# Mutations in an antibody Fv against DNA polymerase III subunit beta

The target is bacterial DNA polymerase III subunit beta, possibly a single domain of it: MRAEIATRRDEIAELCRRHGVARLEIFGSAARGTDFDPATSDADFLVEFDPSREHMTFKELFAFENALAAALGREVDVLSDLPKNKYLLASINECREIVYEA

The starting Fv, numbered sequentially along each chain, is: VH: QVQLVQSGAEVKKPGSSVKVSCKASGYNFNSGYISWVRQAPGQGLEWMGRILPKLGSANYAQKFQGRVTITADKSTSTAYMELSSLRSEDTAVYYCARPGEGNEMKDGLDYWGQGTTVTVSS VL: QSVLTQPPSASGTPGQRVTISCSGSSSNIGVDYVNWYQQLPGTAPKLLIYDDNKRPRGVPDRFSGSKSGTSASLAISGLQSEDEADYYCAAPVSISRDMVFGGGIKLTVL

Predicted structure:
Amino acid sequence: MRAEIATRRDEIAELCRRHGVARLEIFGSAARGTDFDPATSDADFLVEFDPSREHMTFKELFAFENALAAALGREVDVLSDLPKNKYLLASINECREIVYEA
Amino acid sequence: QVQLVQSGAEVKKPGSSVKVSCKASGYNFNSGYISWVRQAPGQGLEWMGRILPKLGSANYAQKFQGRVTITADKSTSTAYMELSSLRSEDTAVYYCARPGEGNEMKDGLDYWGQGTTVTVSS
Amino acid sequence: QSVLTQPPSASGTPGQRVTISCSGSSSNIGVDYVNWYQQLPGTAPKLLIYDDNKRPRGVPDRFSGSKSGTSASLAISGLQSEDEADYYCAAPVSISRDMVFGGGIKLTVL
């Protein structure tokens, strides 16, 4: 996990609590740390919201994504569902790392 | 200057398929969703689905599930929408569209292609 | 039948304020955002309002959006002849996150 992300764990944890996030994982170049450009790379996350929620709206997902981007000072992509493509899923699973867990 | 340039008009027979292209330029193609929206003559806008090119993951409107396939080619910065088992009711203008840059605009379709007319007639 | 309901038409005269409505449900507008699109004749739609009430760069402040309960409104103040267009509301459906458009409303400027 890149230091630009890891040094902000406490701020990320606060956002996760505020937005009802049960688990947040990082994947992609920001998790690998070897092919990440600090100036231009975005950060990719997998989110699991509190399972007691009846549903999650697109507005709630975007609000969390925007807050996370502001906290990290970069573009982020937050996925709430794993991709169905097994090669892409395998690639994610090789690099995914927990950032926050309730 | 974000641009979305679509392929040309098509005339198709019922039962066939059509594949419309949408070439993007002026932004990071892997960032954000690309949506497909159609409009039949004299009718309103109808959302068909979207794709996130970075992951190749697509979502489809329930009405089109099983008939529509949305794909992206990152090497050419081009999205595609393919509609199969065409009927006369599929006669429409088909648009690709995307949000503006920045996270706050990810859900608003700020940039639109010029549209592709698809006519389905026997 | 559209999930989001709009009246089929509206009219106004130059300089007037016109309000265009969009009715949804607790599955969309009631729990999520609404966007508004303007479509001039023979052109692609243009994003006019996003996230209930925010204007993209270049959209005049005489266009404003609001939301109450399961309904949304687009207000156009200082109506101009170039505002003659079709107007669509759009919102995601909360469970599927599919985007849905209203049936559209034809605004005529008399």

Every structure and binding outcome here comes from prediction, and none from measurement.

1. Consider heavy-chain N103T with light-chain S94M. Does the pair raise, lower, or preserve binding to the target? It lowers predicted binding relative to the starting design, which remains our reference. Neither design can be placed reliably on the target, so contacts cannot explain the difference.

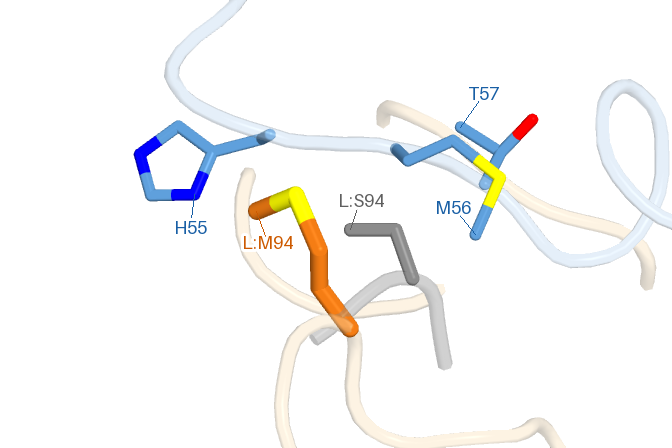
Light-chain S94M is shown with target H55, M56 and T57, with the old side chain gray, the new one orange and target residues blue. Dashes in these pictures mark polar contacts in a single prediction; the description keeps to bonds found in a majority of the models.

2. Do heavy-chain S31M and L52A together hurt or help? They are predicted to hurt. One swaps a small polar side chain in CDR-H1 for a long nonpolar one, and the other trims a leucine in CDR-H2. With the binding geometry uncertain, we cannot tell which matters.

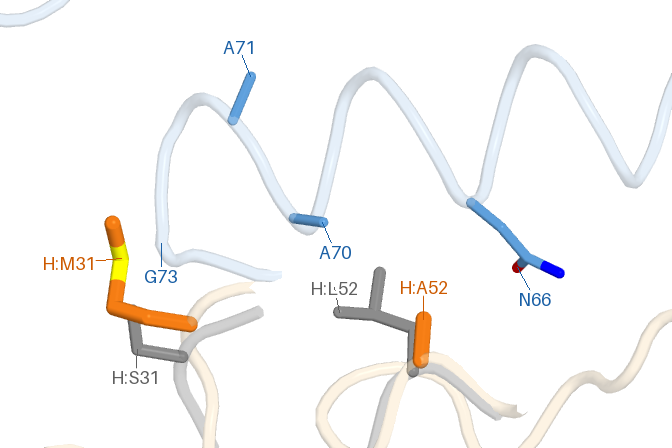
Heavy-chain S31M and L52A appear with target N66, A70, A71 and G73, with the old binder laid onto the new pose.

3. What happens when the binder carries light-chain D32G? Predicted binding deteriorates. Glycine removes a carboxylate from CDR-L1 and loosens the backbone. Either could be costly, but there is no dependable model of the complex to consult.

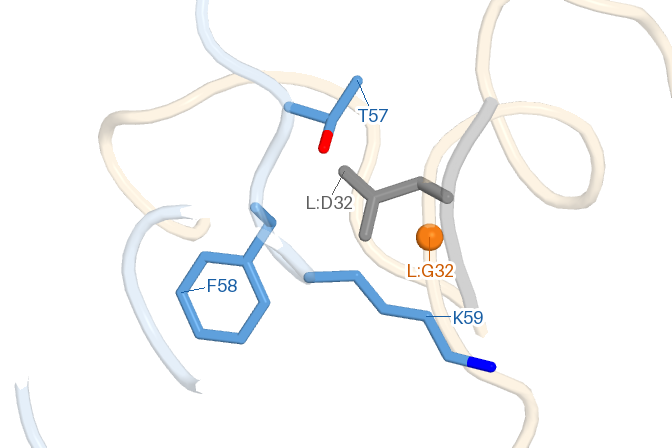
Light-chain D32G is shown with target T57, F58 and K59.

4. Consider light-chain S94L alone. Does it raise, lower, or preserve binding? It raises predicted binding. The Fv now has a credible position on the target, with this CDR-L3 leucine resting against target H55 and T57. Leucine plausibly supplies nonpolar surface that serine lacks. This design becomes the reference.

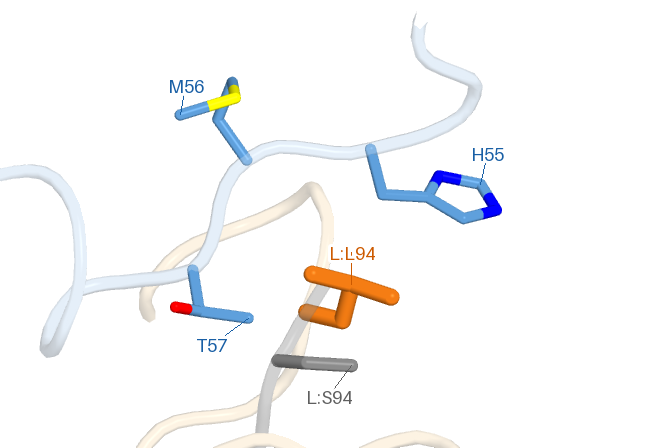
Light-chain S94L is shown with target H55, M56 and T57.

5. Would you say heavy-chain S57K with light-chain P92W hurts or helps? The prediction is that it hurts. In the reference, heavy-chain S57 grazes target L88 and light-chain P92 lies against target F58. After the mutations, the placement becomes uncertain. A charge beside leucine or an oversized ring beside phenylalanine could be responsible.

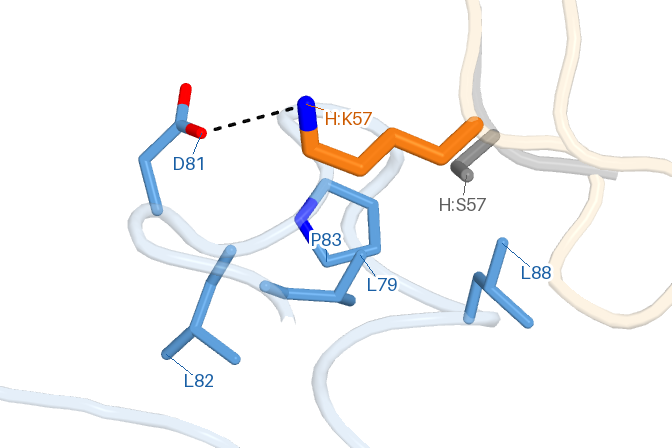
Heavy-chain S57K appears with target L79, D81, L82, P83 and L88.

6. What happens with heavy-chain S57Y and light-chain D32E? Predicted binding improves greatly. Where serine only brushed target L88, tyrosine covers target L79, P83 and L88 and hydrogen-bonds to the backbone of target D81. The glutamate does what aspartate did, touching target T57 and F58 and hydrogen-bonding to the backbone of target F58 and K59. Elsewhere, light-chain D52 loses its salt bridge to target K59. The new contacts suggest that a ring with a polar tip suits this patch, though neither mutation is tested alone. Both pass into the reference.

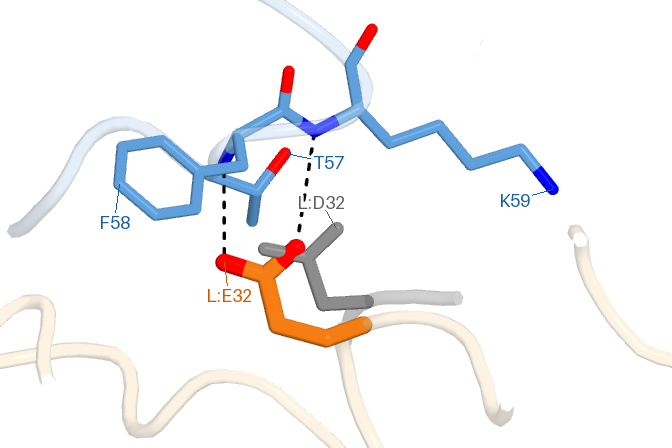
Light-chain D32E is shown with target T57, F58 and K59.

7. Take heavy-chain R50L. Does binding rise, fall, or hold? It is predicted to fall sharply. The CDR-H2 arginine lies against target F58, and with leucine the complex is no longer modelled with confidence. Leucine may seem a natural partner for an aromatic ring, but arginine's reach or its flat, charged end is probably needed here.

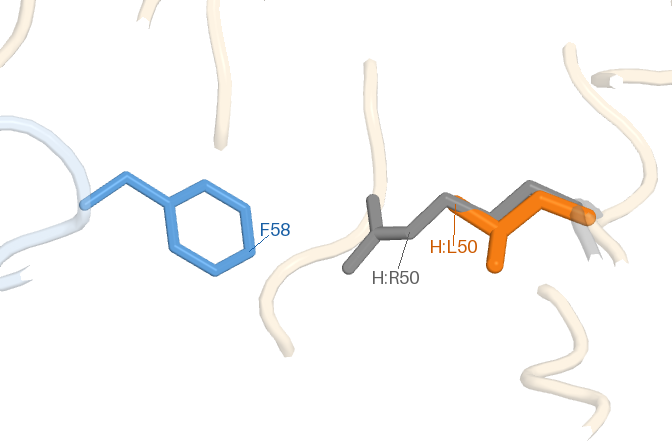
Heavy-chain R50L appears with target F58, with the variant laid onto the earlier design's pose.

8. Do heavy-chain L55S and M105F hurt or help? They hurt predicted binding badly. Heavy-chain L55 nestles against target F27 and L79, whereas serine only skims target L88. Also lost are the salt bridge from heavy-chain K54 to target D77 and the hydrogen bond from heavy-chain Y57 to target D81. Heavy-chain position 105 makes no consistent contact in either design, so the missing hydrophobic support in CDR-H2 is the likelier cause, though an indirect effect of M105F remains possible.

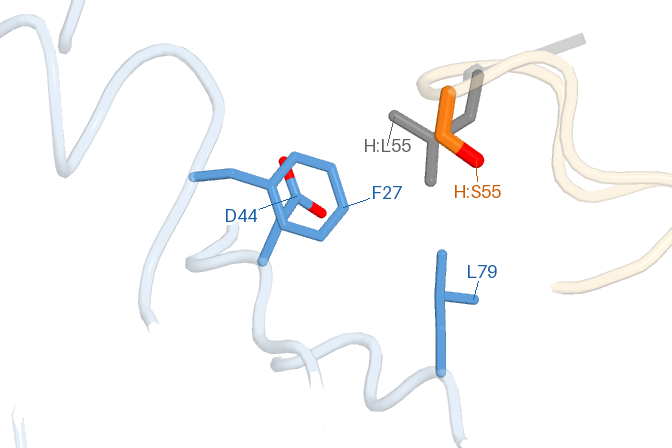
Heavy-chain L55S is shown with target F27, D44 and L79.

9. What happens when the binder carries light-chain P92L and V93D? Computed binding improves. Proline touched only target F58, while leucine reaches F62 as well. The aspartate just brushes target F58, where valine had no lasting contact. Heavy-chain K106 and the backbone of heavy-chain N103 gain hydrogen bonds to target N66, although light-chain Y33 loses target F58 and F62, and light-chain L94 loses target T57. The pair may seat the Fv better on the target helix, and this design becomes the reference.

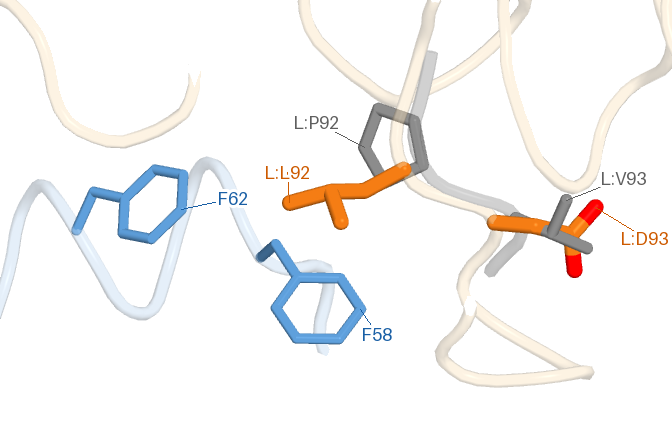
Light-chain P92L and V93D appear with target F58 and F62.

10. Consider heavy-chain S31T. Does it raise, lower, or preserve binding? It roughly preserves predicted binding. Serine hydrogen-bonds to target E75, while threonine, with its extra methyl group, leans against that residue instead. The exchange appears about even, and the reference keeps serine.

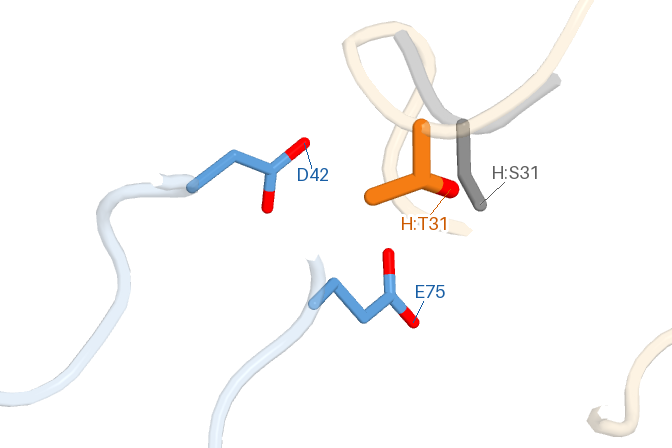
Heavy-chain S31T is shown with target D42 and E75.

11. Does heavy-chain K106S hurt or help? It is predicted to hurt severely. This CDR-H3 lysine lies along target F62, forms a salt bridge with target E65 and hydrogen-bonds to target N66. Serine has neither the length nor the charge, which may be why the design has no reliable placement.

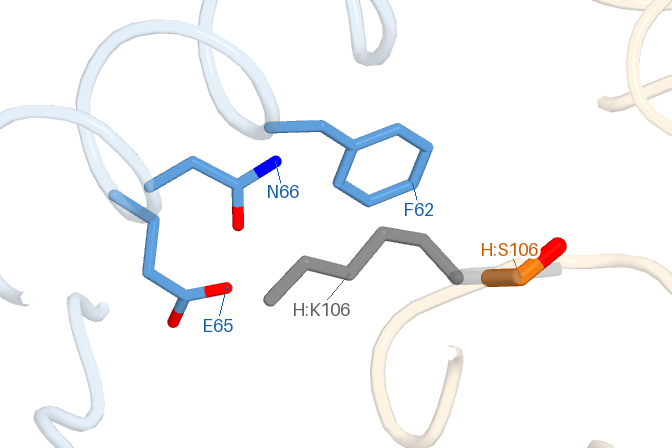
Heavy-chain K106S appears with target F62, E65 and N66, with the variant laid onto the earlier design's pose.

12. What happens with heavy-chain Y57W and K106R? Modelled binding deteriorates greatly. Tryptophan still covers target L79, P83 and L88 but lacks tyrosine's hydrogen bond to the target D81 backbone. Arginine keeps lysine's interactions with target F62, E65 and N66 and adds packing against E65. Light-chain L94 regains target T57, while light-chain R97 loses its hydrogen bond to target S80. The lost hydrogen bonds could explain the drop, but we cannot divide it between these conservative mutations.

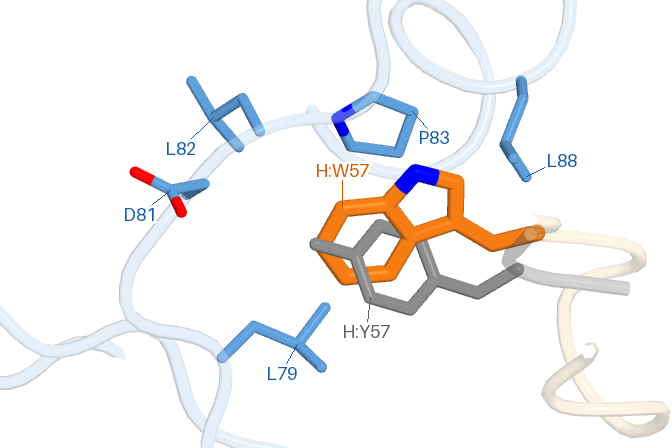
Heavy-chain Y57W is shown with target L79, D81, L82, P83 and L88.

13. Take light-chain L92P with S96G. Does binding rise, fall, or hold? In the prediction, it falls. The restored proline keeps target F58 but not F62, and light-chain position 96 has no regular contact either way. Heavy-chain K106 loses its polar links to target E65 and N66, and light-chain R97 leaves target F58, though light-chain L94 regains target T57. This fits the idea that light-chain L92 helps position neighboring loops, but glycine's flexibility may also contribute.

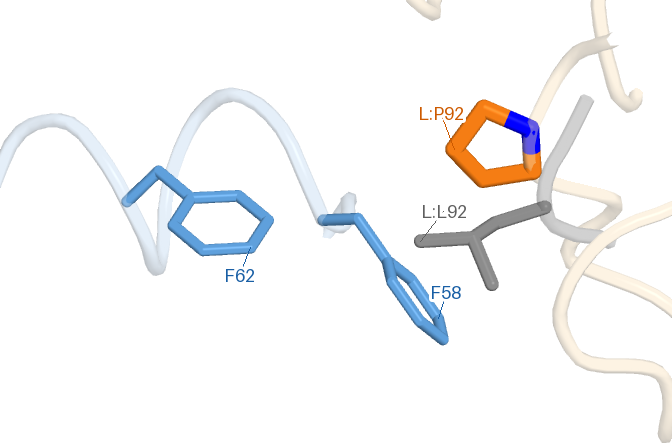
Light-chain L92P is shown with target F58 and F62.

14. Would heavy-chain K54Y with light-chain E32W hurt or help? The pair hurts predicted binding heavily, leaving no trustworthy arrangement of the complex. In the reference, the lysine forms salt bridges with target D42, D44 and D77, and the glutamate accepts hydrogen bonds from the backbone of target F58 and K59. Neutral aromatic rings are probably poor substitutes in both roles, although their separate costs are unknown.

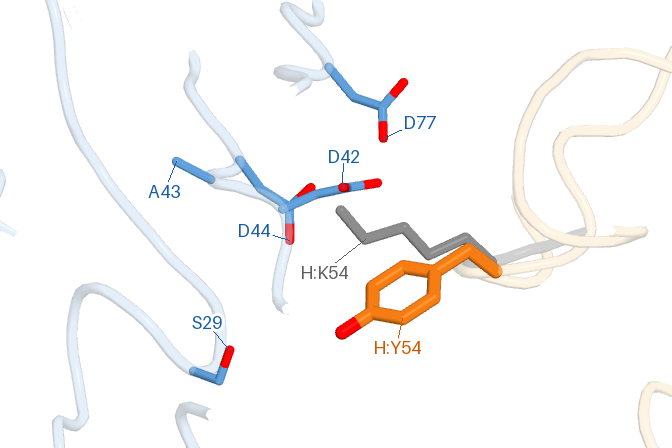
Heavy-chain K54Y appears with target S29, D42, A43, D44 and D77, with the variant laid onto the earlier design's pose.

15. What happens when the binder carries heavy-chain L52F and Y57W? Predicted binding deteriorates steeply. Phenylalanine sits against target D77, as leucine did. Tryptophan touches target L79, D81, L82 and P83, but gives up target L88 and the hydrogen bond to the D81 backbone. Light-chain R97 again loses its bond to target S80. Both designs with Y57W lose these same hydrogen bonds, which casts suspicion on tryptophan without isolating it.

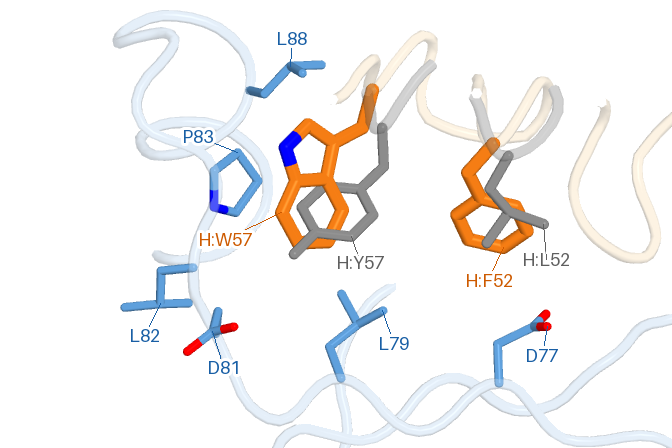
Heavy-chain Y57W and L52F appear with target D77, L79, D81, L82, P83 and L88.

The best overall is design 9, which carries heavy-chain S57Y and light-chain D32E, P92L, V93D and S94L and is predicted to bind far better than the start: VH: QVQLVQSGAEVKKPGSSVKVSCKASGYNFNSGYISWVRQAPGQGLEWMGRILPKLGYANYAQKFQGRVTITADKSTSTAYMELSSLRSEDTAVYYCARPGEGNEMKDGLDYWGQGTTVTVSS VL: QSVLTQPPSASGTPGQRVTISCSGSSSNIGVEYVNWYQQLPGTAPKLLIYDDNKRPRGVPDRFSGSKSGTSASLAISGLQSEDEADYYCAALDLISRDMVFGGGIKLTVL

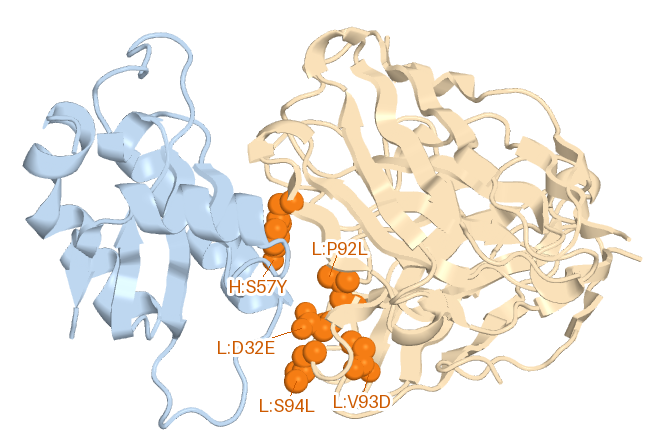
The whole final complex is shown with the target pale blue, the binder pale orange and the side chains that differ from the start as orange spheres.

So what does this target want from a binder? Along the target helix bearing F58 and F62, the predictions favor leucine at light-chain 92, arginine at heavy-chain 50 and lysine at heavy-chain 106, which also reaches target E65 and N66. Nearby, they favor leucine at light-chain 94 against target H55, and a carboxylate at light-chain 32 facing the backbone of target F58 and K59.

In heavy-chain CDR-H2, they favor a positive K54 for target D42, D44 and D77, a hydrophobic L55 for target F27 and L79, and Y57, which covers target L79, P83 and L88 while hydrogen-bonding to the D81 backbone. Light-chain R97 adds polar links to target S80 and D81, and heavy-chain 31 accepts either serine or threonine.

The predictions argue against shortening the side chains at heavy-chain 50 and 106 or light-chain 32 and removing their charge. Less certainly, because the mutations come in pairs, they disfavor serine at heavy-chain 55, lysine or tryptophan at heavy-chain 57, and bulky aromatics at heavy-chain 54 or light-chain 32 and 92. They favor side chains that match the local charge, reach and hydrogen bonding over those that merely add bulk.